# Designing a nanobody against a Clostridiaceae HesB-like selenoprotein

The target is a HesB-like selenoprotein from Clostridiaceae.

Target sequence: MLKVTISTEAYNEFKAFLDENNIDNYSIRINLAGYGCSGAAFNITVDEATDNDVVEKINDITFVMEKSLIDEFGGFIILSTEENDGRGLSLKPVIAAEGGCGTCGGCH

Starting nanobody, numbered sequentially along the chain: QLQLVESGGGLVQAGGSMRLSCAASGTISDLVVGWHRQAPGKQRELVAKIYRIFILYDDSVKGRFTISRDNTKNTVYLQMNSLKVEDTAVYYCAASRLGDPDNPYWGQGTQVTVSS

Predicted complex (target, then binder):
């Protein structure tokens, strides 16, 4: 069962970013960055897997995710700008998390 | 065209913390934005980069520095903790298109001085 779904366009953007920065092991970690008005926010850093991680390789890229993130969020979907209704490349959980601020335009 | 303005630099003692800001005149959400630094007599070197959800750090700052951004303010931050005298430099904000890293927009820089 796939834990990460990524479009071809988004994959190519990630690959290009890694290549232009001479990252050759292609091991990247999905992190919970916090909660905002739109719910949980995530980012990606270069990192190696540990015993507490689940890994999934898609072509050349290895995605590293803490087991607790998979338990809570079910996995991750990475969308291109087109697939995200013009809002840019995004990383979203399969299971939506409750936002820390709820719904608002003026959340701190 | 795109203008970048750094702020937040100054004098800090070793072991201290400082946050730099890079305010952009336009949308940077689709750009590769980074912090570079240049110490006296040295070449400019990469400190950190952010591209959408992707973050990179130079090994010399991992665990001490954190790059982040606020898309609503078109601003990128560099939180610097556990500062060392070796971190003394002019810090520059840079933005470029993915695939065109040799043509960045540069800010004018902000001085960070770490005293022992």
């Amino acid at each position: 069962m796939l834990k990460v779904t990524i479009s071809t366009e988004a994959y190519n953007e990630f690959k290009a970013f890694l290549d232009e920065n001479n990252i050759d092991n292609y091991s990247i970690r999905i992190n919970l960055a916090g909660y905002g008005c739109s719910g949980a926010a995530f980012n990606i850093t270069v990192d190696e897997a540990t015993d507490n991680d689940v890994v999934e390789k898609i072509n050349d890229i290895t995605f590293v995710m803490e087991k607790s993130l998979i338990d809570e969020f079910g996995g991750f979907i990475i969308l291109s700008t087109e697939e995200n209704d013009g809002r840019g490349l995004s990383l979203k959980p399969v299971i939506a998390a409750e936002g820390g601020c709820g719904t608002c335009g003026g959340c701190h | 065209q795109l203008q970048l303005v750094e702020s937040g630099g100054g004098l800090v003692q070793a072991g201290g913390s400082m946050r730099l800001s890079c305010a952009a005149s336009g949308t940077i959400s689709d750009l590769v934005v980074g912090w570079h630094r240049q110490a006296p007599g040295k070449q400019r070197e990469l400190v950190a980069k952010i591209y959408r959800i992707f973050i990179l750090y130079d090994d010399s700052v991992k665990g001490r520095f954190t790059i982040s951004r606020d898309n609503t303010k078109n601003t990128v931050y560099l939180q610097m903790n556990s500062l060392k005298v070796e971190d003394t430099a002019v810090y520059y904000c840079a933005a470029s298109r993915l695939g065109d890293p040799d043509n960045p927009y540069w800010g004018q820089g902000t001085q960070v001085t770490v005293s022992s």

All structures and binding effects described here are computed predictions, not measurements.

## CDR2 and the target's Phe17

Step 1 is K49R, and my guess from the modelling is that it leaves binding about unchanged. Binder Lys49 hydrogen-bonds to target Asn21. Arginine, also long and positively charged, keeps that bond and adds packing against the same residue, to no evident benefit. The starting design remains the parent sequence.

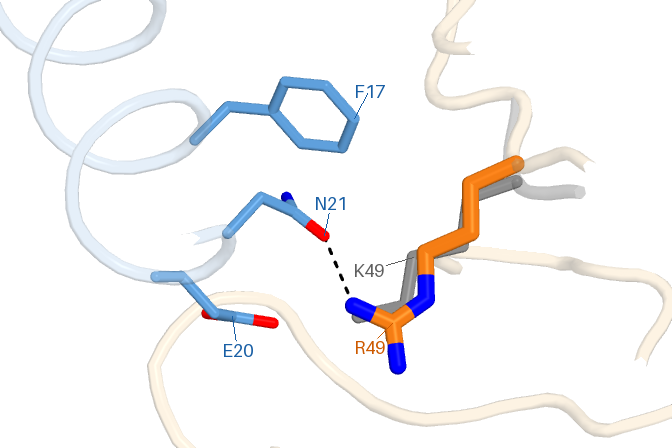
K49R beside target Phe17, Glu20 and Asn21, with the old side chain in gray, the new one in orange and target residues in blue. The close-ups each come from a single predicted structure, whose polar contacts are dashed; the text goes by what most predictions agree on, which may be fewer bonds.

Step 2, Y51K+I53W+F54E, sends predicted affinity sharply down. In the parent, binder Tyr51 hydrogen-bonds to target Glu13 and rests on Phe17. Binder Ile53 lies against target Ile44, Leu89 and Leu91, and binder Phe54 against target Phe14, Phe17 and Ile44. The variant cannot be placed reliably and is dropped. Two charges on this greasy surface are a plausible cause, though the bulky tryptophan may also contribute.

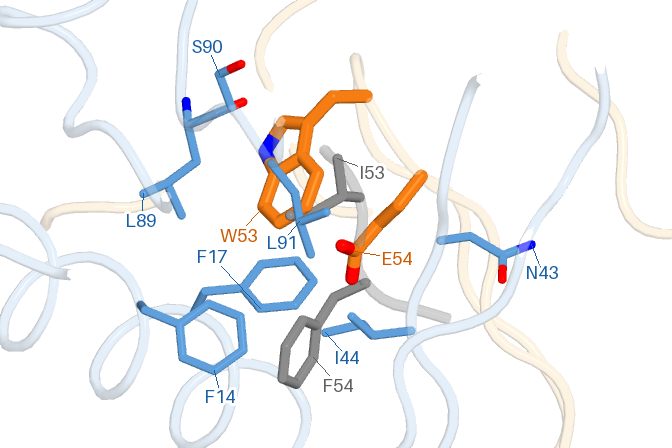
I53W+F54E among target Phe14, Phe17, Ile44, Leu89 and Leu91.

## CDR3 and the polar edge at target Glu20 and Asn21

Following F54L+L98R in step 3, the nanobody is predicted to bind about as strongly as before. Its Leu54 keeps the phenylalanine's partners and reaches target Leu89, suggesting that a ring is dispensable here. Binder Arg98 trades packing on target Ala16 for a salt bridge to Glu20, while binder Pro101 loses touch with that glutamate. Neither substitution is kept.

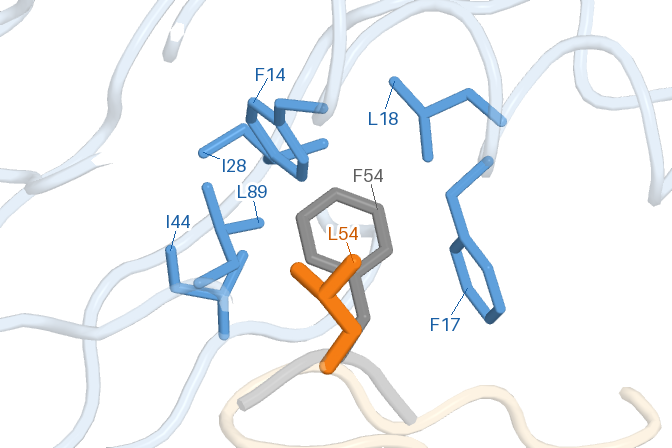
F54L with target Phe14, Phe17, Ile44 and Leu89.

Step 4 is G99R, which I expect from the calculation to weaken binding. The backbone of binder Gly99 hydrogen-bonds to target Glu20, so an arginine might seem well placed for a salt bridge. No dependable structure emerges, however, and the loss goes unexplained. The parent sequence stands.

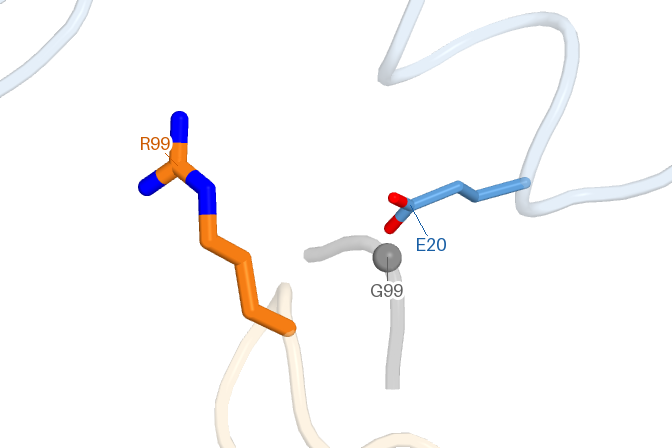
G99R next to target Glu20.

For K49T+P101N, step 5, computed affinity falls a long way. Threonine is probably too short to make the bond from binder Lys49 to target Asn21, and asparagine removes the rigid proline ring that leans on target Glu20. With both changed and the binding mode uncertain, I cannot divide the blame. Both are discarded.

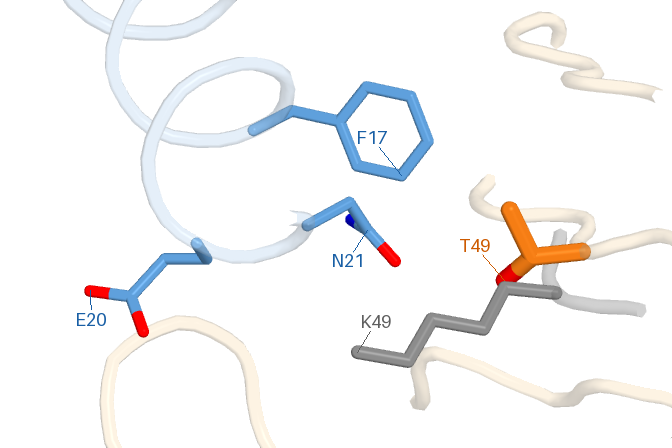
K49T near target Phe17, Glu20 and Asn21.

Following G99H+P101H in step 6, the nanobody is predicted to bind more weakly. Its His101 hydrogen-bonds to target Glu20, but its His99 only grazes that residue, and the glycine's backbone bond is gone. Further off, despite some new contacts, binder Val32 leaves target Phe17 and binder Phe54 leaves target Ile44. The lost hydrophobic packing may outweigh the gains, and the parent is unchanged.

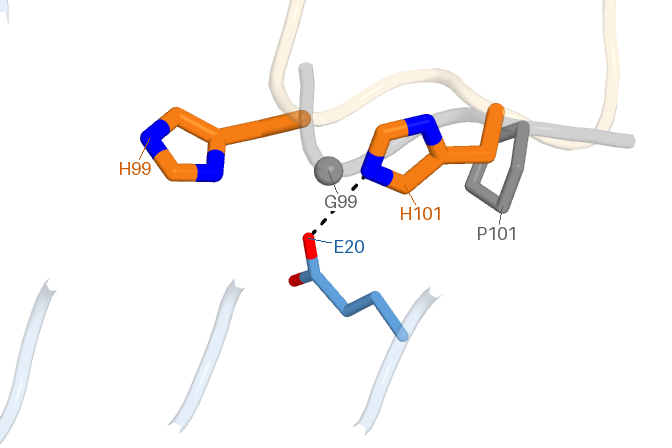
G99H+P101H at target Glu20, with the old binder superimposed on the new pose.

## The CDR2 tip between the target's helix and strands

Step 7 is I53Y, and my reading of the prediction is that it strengthens binding. Binder Tyr53 preserves the isoleucine's main-chain hydrogen bond with target Ile44 and its packing on Ile44, Leu89 and Leu91. It also contacts target Ser90 and hydrogen-bonds to the backbone of Leu89 and Leu91. A ring with a polar tip seems to suit a hydrophobic patch bordered by accessible backbone. I53Y enters the parent sequence.

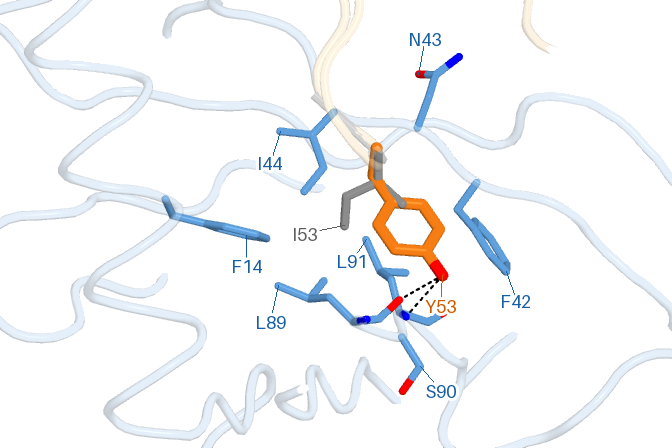
I53Y against target Ile44, Leu89, Ser90 and Leu91.

Step 8, F54H, takes modelled affinity far below that of the new parent. Binder Phe54 sits among target Phe14, Phe17, Ile28 and Ile44, all nonpolar. The variant has no trustworthy pose, but I infer that burying histidine's polar nitrogens here is costly. Phenylalanine stays.

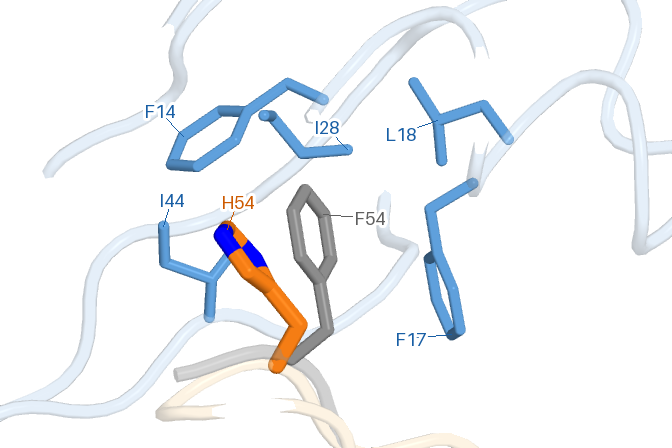
F54H overlaid on the earlier design's pose, with target Phe14, Phe17, Ile28 and Ile44.

Following Y53N in step 9, predicted binding is much weaker. Binder Asn53 still pairs with the main chain of target Ile44 and finds a hydrogen bond to the Phe42 backbone, but all of the tyrosine's packing disappears, along with its bonds to target Leu89 and Leu91. Hydrogen bonding alone apparently cannot replace the ring, so tyrosine is retained.

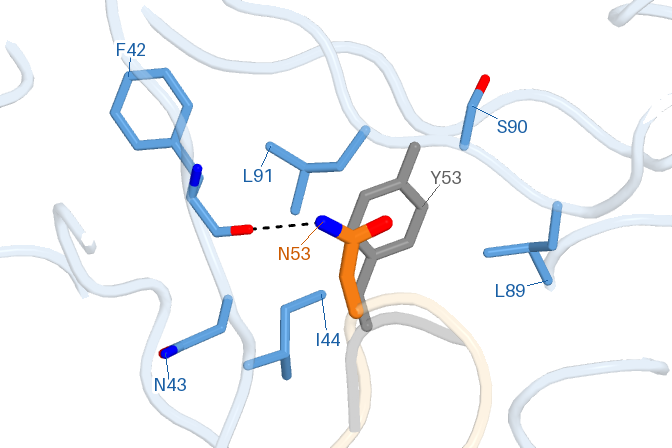
Y53N with target Phe42, Ile44, Leu89 and Leu91.

Step 10 is Y51R, which I expect from the model to weaken binding greatly. Arginine could in principle pair with target Glu13, but binder Tyr51 already bonds to it while laying a ring against target Phe17. Losing that ring may be the trouble, although the variant gives no reliable complex to inspect. It is set aside.

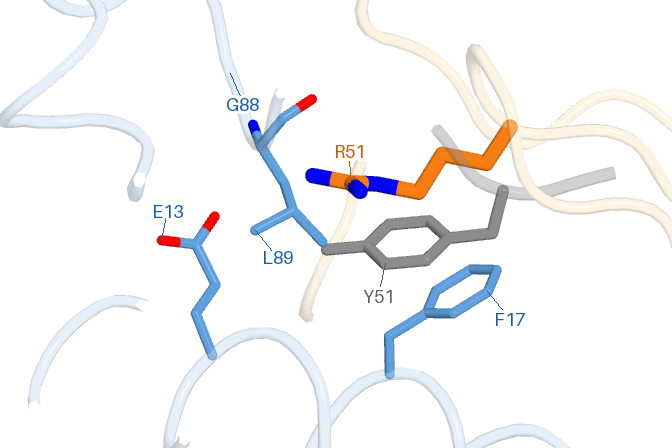
Y51R near target Glu13, Phe17 and Leu89.

With F54L+L56V+G99Y, step 11, predicted affinity drops steeply. Two hydrophobic binder side chains shrink, including Leu56, which touches target Phe17, Asn21 and Val46, while a large ring replaces the glycine beside target Glu20. The variant's placement is too uncertain to single out a cause, and the parent sequence holds.

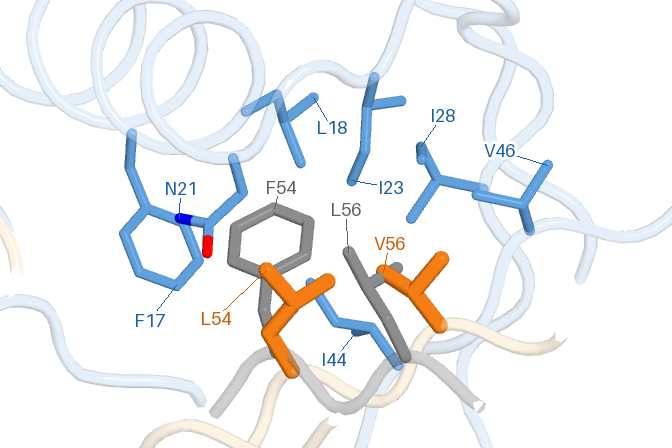
F54L+L56V with target Phe17, Asn21, Ile28, Ile44 and Val46.

Following R52Y+F54L+L56V in step 12, the nanobody is predicted to bind more strongly. Its residue 52 gives up a salt bridge to target Glu13 and, as tyrosine, lies on the target loop at Gly88 and Leu89. The smaller binder Leu54 and Val56 lose target Ile28 and Val46, respectively. Binder Tyr53 gains target Phe14 and Asn43, and exchanges its bonds to the Leu89 and Leu91 backbone for one to Ser90. The contrast with step 11 points toward binder Tyr52, but position 99 differs too. All three substitutions are carried forward.

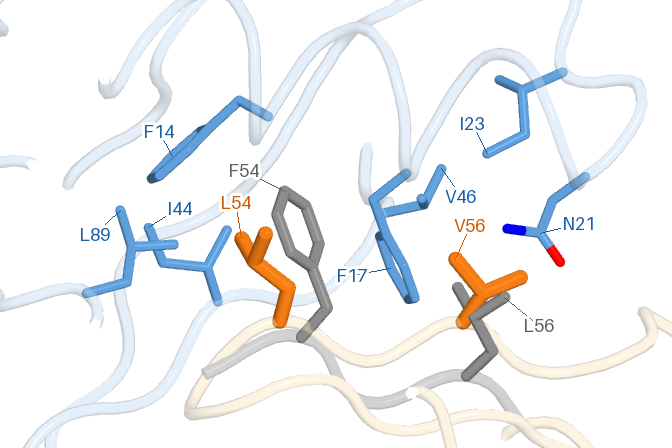
F54L+L56V with target Phe14, Phe17, Asn21, Ile44 and Val46.

Step 13 is Y51W, and my guess from the prediction is that it weakens binding severely. Tryptophan is aromatic, but it is bulkier and lacks the hydroxyl, so it may not reproduce the fit of binder Tyr51 against target Glu13 and Phe17. There is no convincing pose to confirm this. Tyrosine stays.

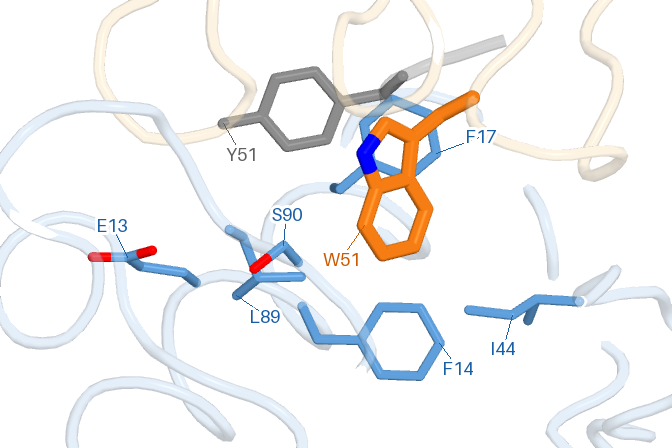
Y51W among target Glu13, Phe14, Phe17 and Leu89.

Step 14, Y53A+L54N, registers a large fall in computed affinity. Alanine removes the binder ring that spans target Ile44 and Leu89 through Leu91, while asparagine puts an amide where leucine meets target Phe14, Phe17 and Ile44. Either could explain why the model finds no settled arrangement, and neither is kept.

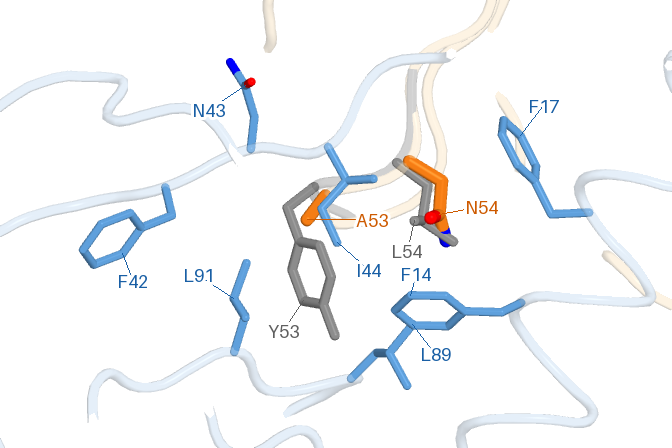
Y53A+L54N overlaid on the earlier design's pose, with target Phe14, Phe17, Ile44, Leu89 and Leu91.

## The flanks at target Ala16 and Gly88

Following G99Y+D102G in step 15, the nanobody is expected to bind more tightly. Its Tyr99 packs against target Ala16 in place of the glycine's bond to Glu20, and its Lys49 gains a hydrogen bond to the backbone of target Phe17. Binder Val56 and Pro101 let go of target Asn21 and Glu20, respectively. Binder position 102 makes no lasting contact before or after. Glycine there might help CDR3 accommodate the tyrosine, but the two effects are not separated. Both join the parent sequence.

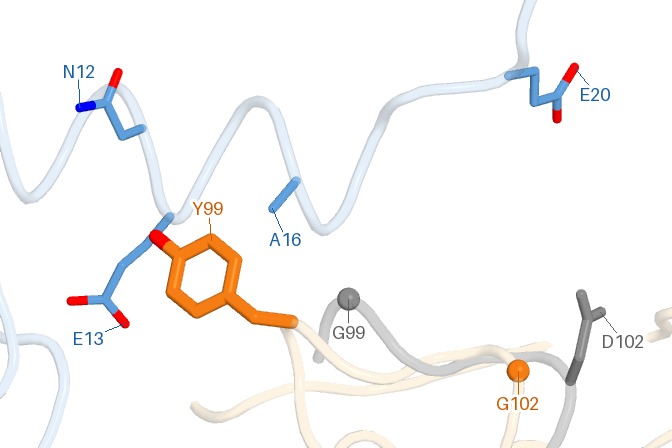
G99Y+D102G with target Asn12, Glu13, Ala16 and Glu20.

Step 16 is Y52R, which I expect from the calculation to weaken binding drastically. It removes the binder ring lying on target Gly88 and Leu89, and no credible pose remains. Earlier parents tolerate arginine, so the need for tyrosine probably depends on the other substitutions. Indeed, this variant differs from that of step 11 only at position 102. The reversion is rejected.

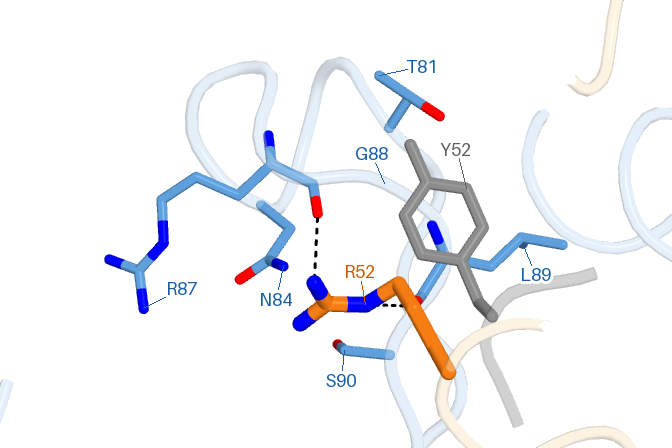
Y52R beside target Arg87, Gly88, Leu89 and Ser90.

## The whole interface

The best design carries R52Y+I53Y+F54L+L56V+G99Y+D102G. It is predicted to bind far better than the start, and its interface is modelled with confidence.

Final sequence: QLQLVESGGGLVQAGGSMRLSCAASGTISDLVVGWHRQAPGKQRELVAKIYYYLIVYDDSVKGRFTISRDNTKNTVYLQMNSLKVEDTAVYYCAASRLYDPGNPYWGQGTQVTVSS

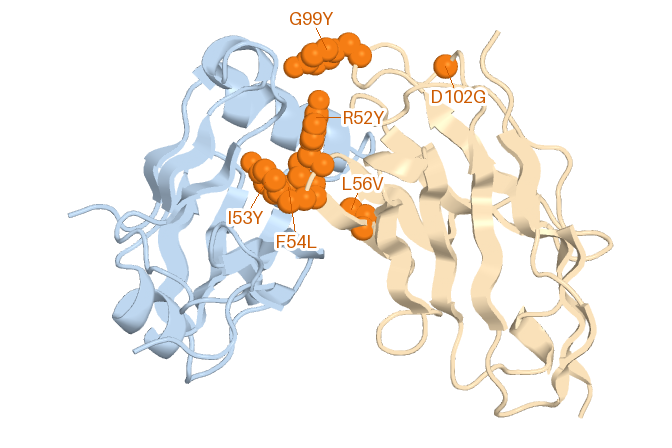
The final complex, with the target in pale blue, the binder in pale orange and side chains that differ from the start as orange spheres.

The predictions favor a binder whose CDR2 covers target Phe14, Phe17, Ile44 and Leu89, with binder residues 53 and 55 hydrogen-bonded to the Ile44 main chain. Three binder tyrosines carry much of this interface: Tyr51 against target Glu13 and Phe17, Tyr52 on the target's Gly88 loop, and Tyr53 combining broad packing with a bond to the target backbone. Binder position 54 prefers a hydrophobic side chain, either leucine or phenylalanine. At the binder's edges, lysine or arginine serves at 49, valine is accepted at 56 alongside Tyr52, and Tyr99 is favored together with Gly102.

The predictions disfavor arginine or tryptophan at binder position 51, small side chains at 53, polar ones at 54, arginine at 99 and, in the final setting, arginine at 52. Overall, they reward well-fitted nonpolar and aromatic packing more than extra positive charge near the target's glutamates.